The starting design was a 94-residue helical minibinder that had no well-defined position on its target, the 60S ribosome subunit biogenesis protein NIP7 homolog from Xenopus laevis. All structures and binding outcomes described here were computed, and none was measured in an experiment.

Target sequence: MRPLTDEETRAMFEKLSKYIGENIKLLVDRPDGTYCFRLHNDRVYYVSEKILKLATNIARDKLVSFGTCFGKFTKTQKFRLHVTALDYLAPYAKYKVWVKPGAEQSFLYGNHVLKSGLGRITENTSQYQGVVVYSMADVPLGFGVAAKSTQECRKLDPMAIVVFHQADVGEYIRHEDTLT

Starting binder sequence: SGNFDPNKLLEYFLKAKSDPEADEVSHRNILAAFREGSGIPPGQMDLVEDLLDKRQELADKSDSGKLTEDELMRMIEKNAAFFKEVLKDSKIFQ

Folding the sequences together gives this model.
């Protein structure tokens, strides 16, 4: 694990800010201590600084077990957010979309959210805004990007896309044979 | 009018070949074509980049950094609703 460069930090924070804005500061300065981001094999891990100091003699490939993967850098040096960050980002989300029960499964299989599946959307959500996608029971399902503004969503054809799918918790389950 | 034509988009991507004799187009050249010629806003461009980067991640496992014409067409068709929305304001694809 190594620290991110300034360019890597800017790219990651730019992506995170599309979902949580200035609340990025709250990810770093948590009540239980300072957290940081570390790079290992193009993946970014969110980890406690206390744990890193205690684990100075542990091999870098084993240190990843102490952190949460937030995402990965692509070959073009763009940061891609992974669904494993959802539990840390959802509490700070300013813009949200709730899907109807009939649309939950479709979203969890990677499909975009249609107008017919839209339950609720936060006020003043701009077109192309990063959103956290929820069930009507307030369970976070993943990330999306608003295809339409809040006002535009009122008068759409039922088959029109209202949220572009970005990531969902079903992706995590489908790829984790050892997940219990 | 406004109907999305996958073949027009495919032809646009194929013009991004650095070598006209190649059977493949690089992921980088596809992104460059969208940035320079599609006429879409930066926010929509970020969505296109996210889609292409996800596709490229799969190709990296196969050591391929390039997309064949057939792979491009399958990608376009699988994401037809996405491209229709993202390109709706582009005169190139109307």
């Amino acid at each position: 694990m190594r620290p991110l460069t300034d360019e890597e930090t800017r790219a990651m924070f730019e992506k995170l800010s599309k979902y949580i804005g200035e609340n990025i500061k709250l990810l770093v300065d948590r009540p239980d201590g300072t957290y940081c981001f570390r790079l290992h094999n193009d993946r970014v891990y969110y980890v406690s600084e206390k744990i890193l100091k205690l684990a100075t003699n542990i091999a870098r490939d084993k240190l990843v077990s102490f952190g949460t993967c937030f995402g990965k850098f692509t070959k073009t040096q763009k940061f891609r957010l992974h669904v494993t960050a959802l539990d840390y980002l959802a509490p700070y989300a300013k813009y949200k979309v709730w899907v109807k029960p009939g649309a939950e499964q479709s979203f969890l299989y990677g499909n975009h959210v249609l107008k017919s599946g839209l339950g609720r959307i936060t006020e003043n959500t701009s077109q192309y805004q990063g959103v956290v996608v929820y069930s009507m029971a307030d369970v976070p399902l993943g990330f999306g990007v608003a295809a339409k503004s809040t006002q535009e969503c009122r008068k759409l054809d039922p088959m029109a896309i209202v949220v572009f799918h970005q990531a969902d918790v079903g992706e995590y389950i489908r790829h984790e044979d050892t997940l219990t | 009018s406004g109907n999305f034509d996958p073949n027009k988009l495919l032809e646009y991507f194929l013009k991004a070949k650095s070598d006209p004799e190649a059977d493949e187009v690089s992921h980088r050249n596809i992104l460059a074509a969208f940035r320079e010629g599609s006429g879409i806003p930066p926010g929509q461009m970020d969505l296109v980049e996210d889609l292409l980067d996800k596709r490229q991640e799969l190709a990296d496992k196969s050591d391929s950094g390039k997309l064949t014409e057939d792979e491009l067409m399958r990608m376009i068709e699988k994401n037809a609703a996405f491209f229709k929305e993202v390109l709706k304001d582009s005169k190139i694809f109307q």

The first design introduced Leu47→Phe and Asp53→Gln in the binder's third helix and Phe82→Tyr in its fourth. None of the old residues had contacts that could be assigned. It ranked as poorly as the start, which was retained. Two larger side chains and one less negative charge left the binder without a reliable placement.

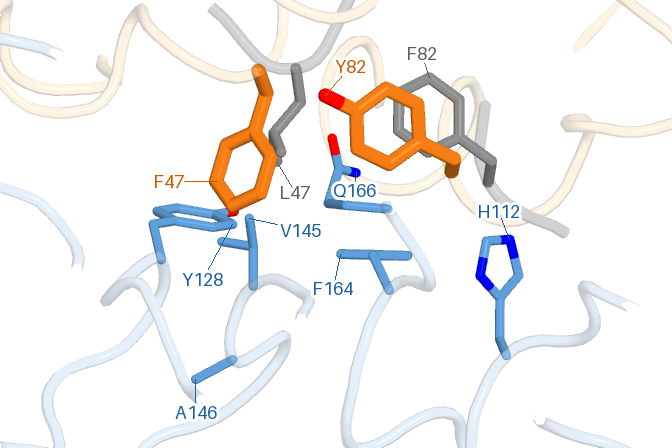
Binder mutations Leu47→Phe and Phe82→Tyr near target Tyr128, Val145 and Phe164, with old side chains in gray, new ones in orange and target residues in blue. The close-ups each come from a single predicted structure, whose polar contacts are dashed; some don't hold up in repeat predictions, and the text doesn't count them.

The second design, also built on the undocked start, combined Asp50→Tyr and Glu57→Asp in helix 3 with Glu85→Leu in helix 4. By the score, nothing changed. Trading two acids for an aromatic and an aliphatic side chain produced no dependable interface.

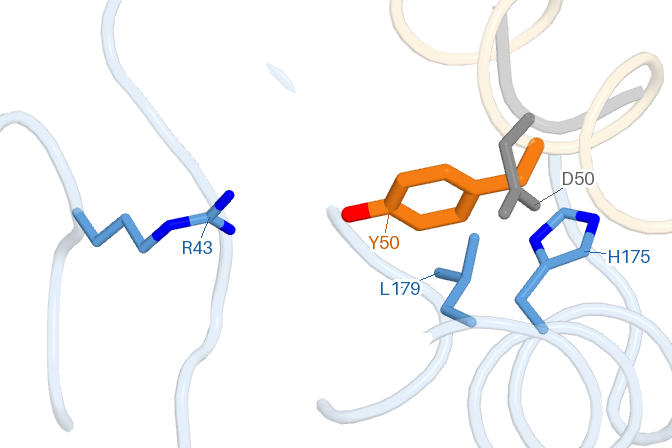
Binder Asp50→Tyr with target Arg43, His175 and Leu179, the old binder overlaid on the new pose.

The third design carried Leu47→Ile and Asp50→Trp in helix 3 and Phe82→Trp in helix 4, again at positions with no established partners. It was predicted to bind no better than the start and was set aside. The tryptophans offered broad surfaces for packing, but these were evidently insufficient to settle the binder.

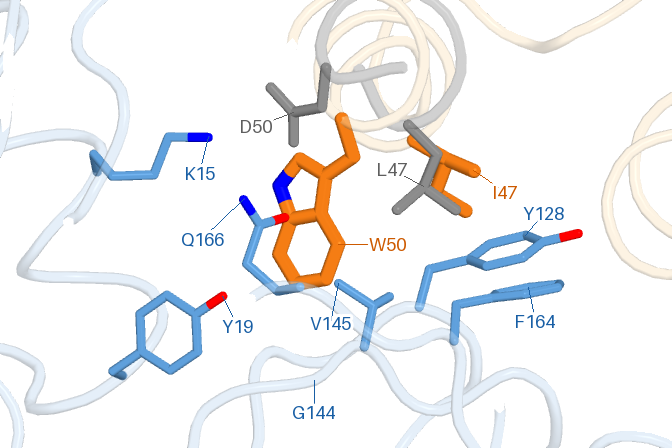
Binder Asp50→Trp and Leu47→Ile with target Lys15, Tyr19, Tyr128 and Phe164.

The fourth design made three conservative mutations nearer the start's amino terminus: Glu11→Asp in helix 1, Val25→Ile in a loop and Arg28→Lys in helix 2. The old residues had no defined contacts. This design ranked better and became the best design so far. The binder now docked through helices 3 and 4, yet none of the new residues touched the target consistently, so their contacts did not explain the gain.

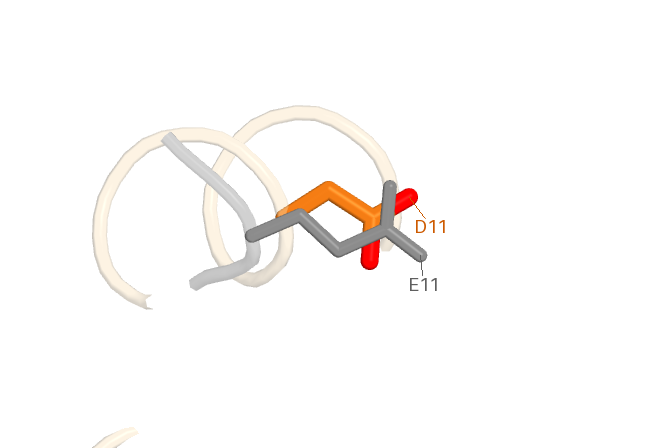
Binder Glu11→Asp, with no target residue near enough to draw.

On that background, the fifth design added Asp53→Gln, Glu57→Lys and Glu85→Ile. In helix 3, Asp53 had grazed target Thr74, Thr76 and Lys78, while Glu57 had formed salt bridges with target Lys72 and Arg80. In helix 4, Glu85 had paired with target Lys148 and rested against Phe164. The result was far inferior by the score. The binder lost its defined placement, plausibly because acids facing a positively charged surface had been neutralized or reversed in charge.

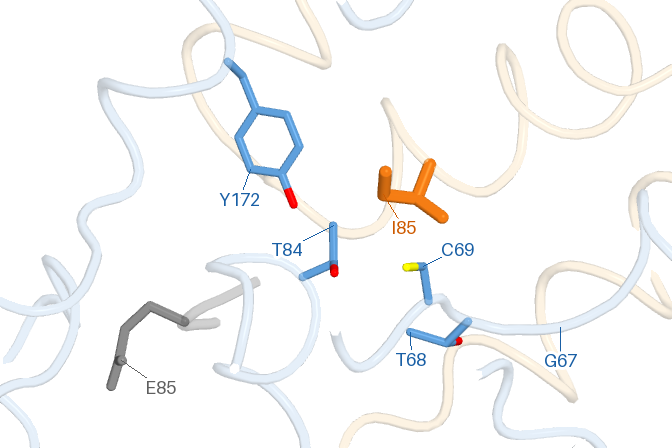
Binder Glu85→Ile with target Cys69, Thr84 and Tyr172, the old binder overlaid on the new pose.

The sixth design brought together Gln44→Tyr in helix 3, Ala81→Glu in helix 4 and Lys88→Asp in the following loop. Gln44 had lain against target Tyr128 and hydrogen-bonded to it, Ala81 had brushed target Ile161, and Lys88 had sat near the like charge of target Lys148. Predicted binding was far worse, and no reliable contacts remained. Any relief of repulsion at position 88 was apparently outweighed, perhaps by placing a charged glutamate beside the nonpolar Ile161.

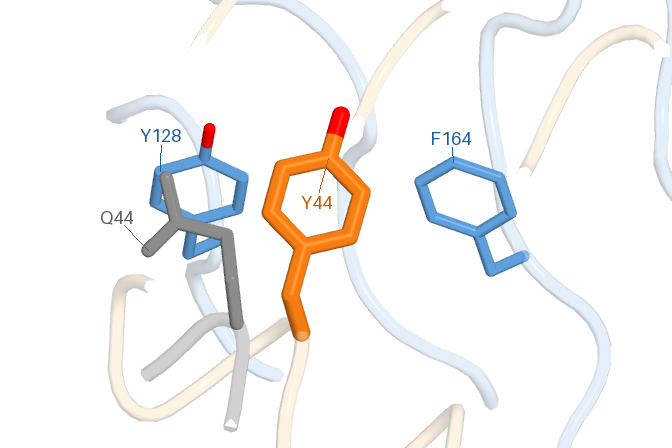
Binder Gln44→Tyr with target Tyr128 and Phe164.

The seventh design combined Pro42→Lys and Leu47→Met in helix 3 with Ala81→Glu. Pro42 had lacked a steady partner, Leu47 had nestled among target Tyr128, Val145 and Phe164, and Ala81 had just reached target Ile161. It ranked far worse than the best design so far, and its docking became uncertain. Flexible methionine may have fitted the hydrophobic patch less well than branched leucine, although either accompanying mutation could have been responsible.

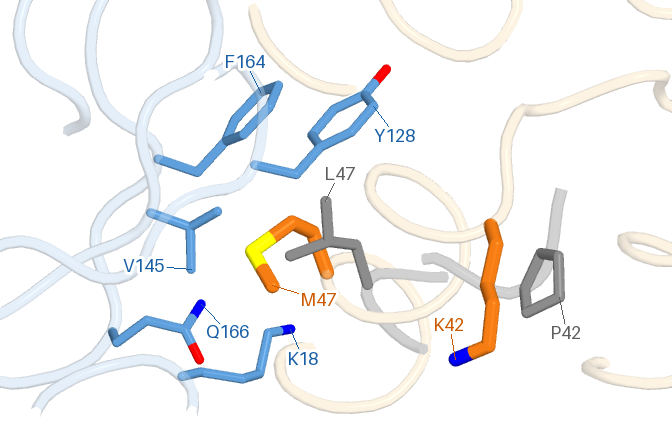
Binder Leu47→Met and Pro42→Lys with target Lys18, Tyr128, Val145 and Phe164.

In the eighth design the mutations were Asp50→Gln, Ala81→Gln and Glu85→Ile. Asp50 had formed a salt bridge with target Lys78, Ala81 had skimmed target Ile161, and Glu85 had engaged target Lys148 and Phe164. This design was predicted to bind far worse. It had no clear pose, possibly because neither glutamine nor isoleucine could replace the lost charge pairs.

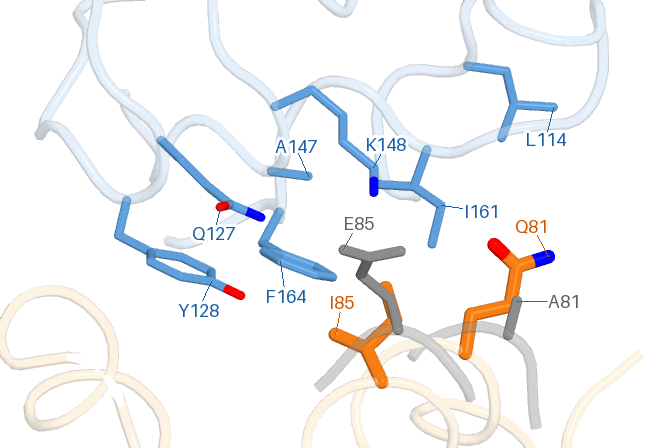
Binder Glu85→Ile and Ala81→Gln with target Lys148, Ile161 and Phe164.

The ninth design introduced Gln44→Tyr, Asp46→Trp and Lys88→Leu. Gln44 had contacted target Tyr128, and Lys88 had neighbored target Lys148. Asp46, in helix 3, had held target Lys78 through both a salt bridge and a backbone hydrogen bond. By the score, the design was far inferior. No stable arrangement emerged, and replacing a small, charge-paired acid with a bulky ring was one likely cause.

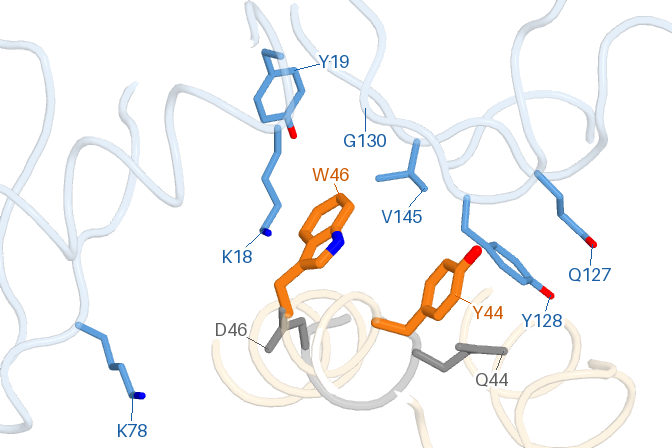
Binder Asp46→Trp and Gln44→Tyr with target Lys18, Tyr19, Lys78 and Tyr128.

The tenth design joined His27→Leu and Lys28→Phe in helix 2 to Leu47→Met. Of the old residues, only Leu47 had made steady contact, with target Tyr128, Val145 and Phe164. The design ranked far worse and could no longer be placed with confidence. Both designs containing Met47 had now fared badly, which cast suspicion on that mutation without isolating it.

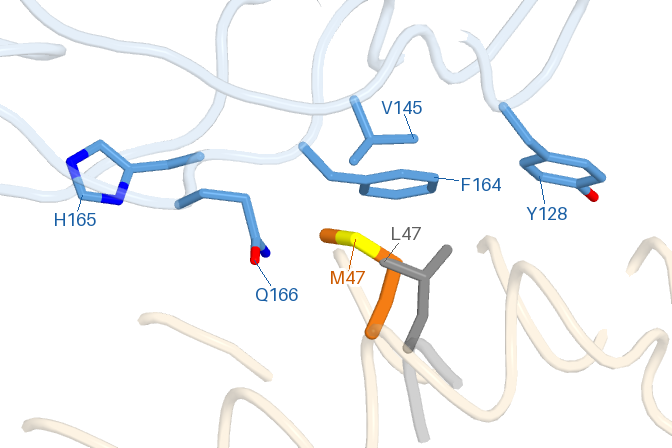
Binder Leu47→Met with target Tyr128, Val145 and Phe164.

The eleventh design carried His27→Ala, Asp50→Ser and Val86→Thr. His27 had no regular partner, Asp50 had paired with target Lys78, and Val86 in helix 4 had leaned on target Phe164. Binding was predicted to be far worse, with no definite interface. Serine removed a charge and threonine put a hydroxyl into a nonpolar contact, and either might have hurt.

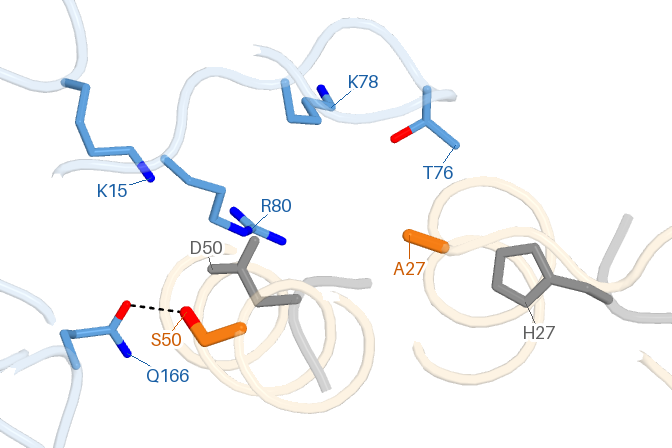
Binder Asp50→Ser and His27→Ala with target Lys15, Thr76, Lys78 and Arg80.

The twelfth design, still built on the fourth, altered helix 3 with Gln44→Tyr, Lys54→Asp and Glu57→Trp. Gln44 had bonded to target Tyr128, Lys54 had pressed against the similarly charged target Arg80, and Glu57 had bridged target Lys72 and Arg80. Superior by the score, it became the best design so far.

In a shifted pose, Tyr44 packed against target Tyr128 and Phe164 and hydrogen-bonded to Gln127 and the backbone of Ala147. Asp54 formed a salt bridge with target Arg80, whereas Trp57 found no steady partner. Binder Leu47 exchanged its contact with target Tyr128 for one with Gln166. Turning repulsion into attraction at Arg80 may have offset the loss of Glu57. Tyr44 had also appeared in two much poorer designs, so it did not guarantee a gain.

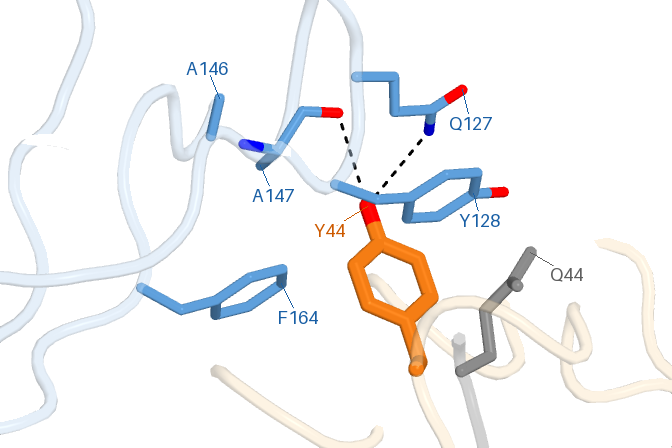
Binder Gln44→Tyr with target Gln127, Tyr128, Ala147 and Phe164.

To this the thirteenth design added Asp46→Glu, Glu49→Gln and Asp50→Asn, all in helix 3. Asp46 had formed salt bridges with target Lys15, Lys18 and Lys78, and Glu49 had also paired with Lys78. Asp50 had paired with target Lys15 while touching Arg80. The design ranked far worse, and its pose was unresolved. Though modest in shape, the mutations removed two charges and lengthened the side chain bearing a third, probably spoiling the match to the lysine cluster.

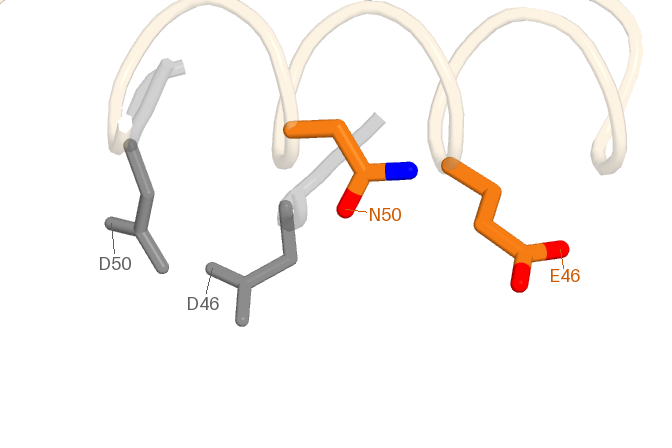
Binder Asp50→Asn and Asp46→Glu, the old binder overlaid on the new pose, with no target residue in drawing range.

The fourteenth design applied two reversions to the twelfth, Tyr44→Gln and Trp57→Glu, along with Gln56→Met in helix 3. Tyr44 had contacted target Gln127, Tyr128, Ala147 and Phe164, Gln56 had hydrogen-bonded to target His175, and Trp57 had been unpartnered. It was predicted to bind far better and took over as the best design so far.

The pose moved again. Glu57 regained its salt bridges with target Lys72 and Arg80, Gln44 lay against target Tyr128 and bonded to the backbone of Gln127, and Met56 only grazed target Thr76. Binder Lys28 and Leu31 now reached Thr76, and binder Ile40 reached Tyr128, while Leu47 left target Phe164 and Gln166. Having acids at both 54 and 57 plausibly suited the basic patch around Arg80. Only Asp54 and Met56 distinguished this design from the fourth, so that pair was beneficial, although their shares could not be separated.

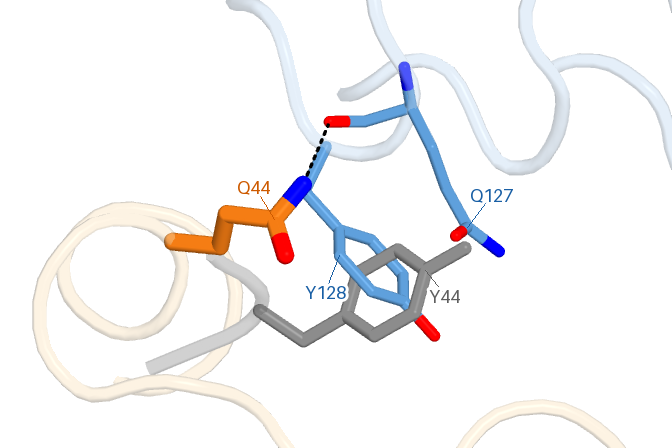
Binder Tyr44→Gln with target Gln127 and Tyr128, the old binder overlaid on the new pose.

From there, the fifteenth design made Leu31→Ile in helix 2 and Asp53→Glu and Asp54→Lys in helix 3. Leu31 had touched target Thr76, Asp53 had hydrogen-bonded to target Thr74 and Thr76, and Asp54 had paired with target Arg80. It ranked slightly better, and the mutations were kept.

Ile31 and Glu53 preserved their predecessors' contacts. Lys54 gave up the salt bridge with Arg80 but still lay along it, now pairing with target Glu171 and hydrogen-bonding to the backbone of Gln166. Binder Asp50 gained packing against Arg80, while Lys28 lost its contact with Thr76. Position 54 thus seemed to accept either charge, perhaps because the longer lysine could reach a different partner.

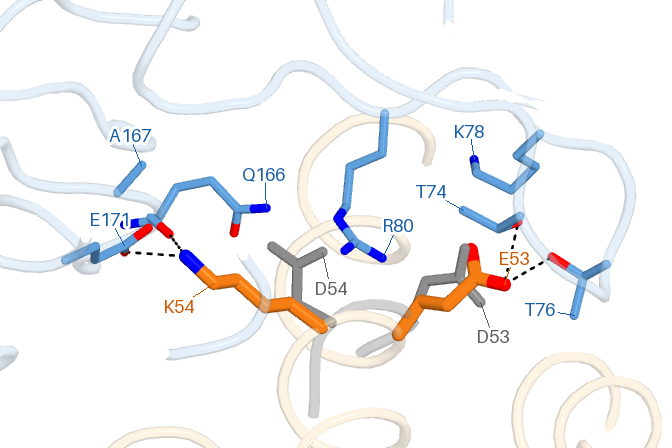
Binder Asp53→Glu and Asp54→Lys with target Thr74, Thr76, Arg80, Gln166 and Glu171.

The fifteenth design was the best overall, ranking far better than the start and having a confidently predicted interface. Its net mutations were Glu11→Asp, Val25→Ile, Arg28→Lys, Leu31→Ile, Asp53→Glu and Gln56→Met.

Final binder sequence: SGNFDPNKLLDYFLKAKSDPEADEISHKNIIAAFREGSGIPPGQMDLVEDLLEKRMELADKSDSGKLTEDELMRMIEKNAAFFKEVLKDSKIFQ

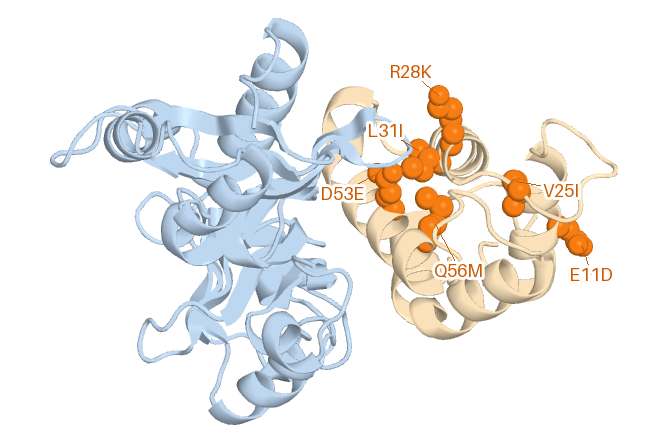
The final complex, with the target in pale blue, the binder in pale orange and side chains that differ from the start as orange spheres.

Taken together, the predictions favored a binder whose third helix presented acids to the target's basic surface. Binder Asp46, Glu49 and Asp50 served the cluster of target Lys15, Lys18 and Lys78, and Glu57 served target Lys72 and Arg80. Beyond that helix, binder Asp63 and Glu85 paired with target Lys75 and Lys148, respectively. Hydrogen bonds came from glutamine at binder position 44 and an acid at 53, while 54 accommodated aspartate or lysine, each with an oppositely charged partner.

The predictions also favored nonpolar side chains over target Tyr128, Val145 and Phe164. Binder Ile40 and Val48 covered the tyrosine, Leu47 and Leu51 the valine, and Leu51, Phe82 and Val86 the phenylalanine. Because mutations came in groups, the warnings were tentative, but the predictions argued against stripping charge from binder positions 46, 49, 50 and 85, putting methionine at 47, enlarging Ala81 to a polar residue, or making Val86 polar.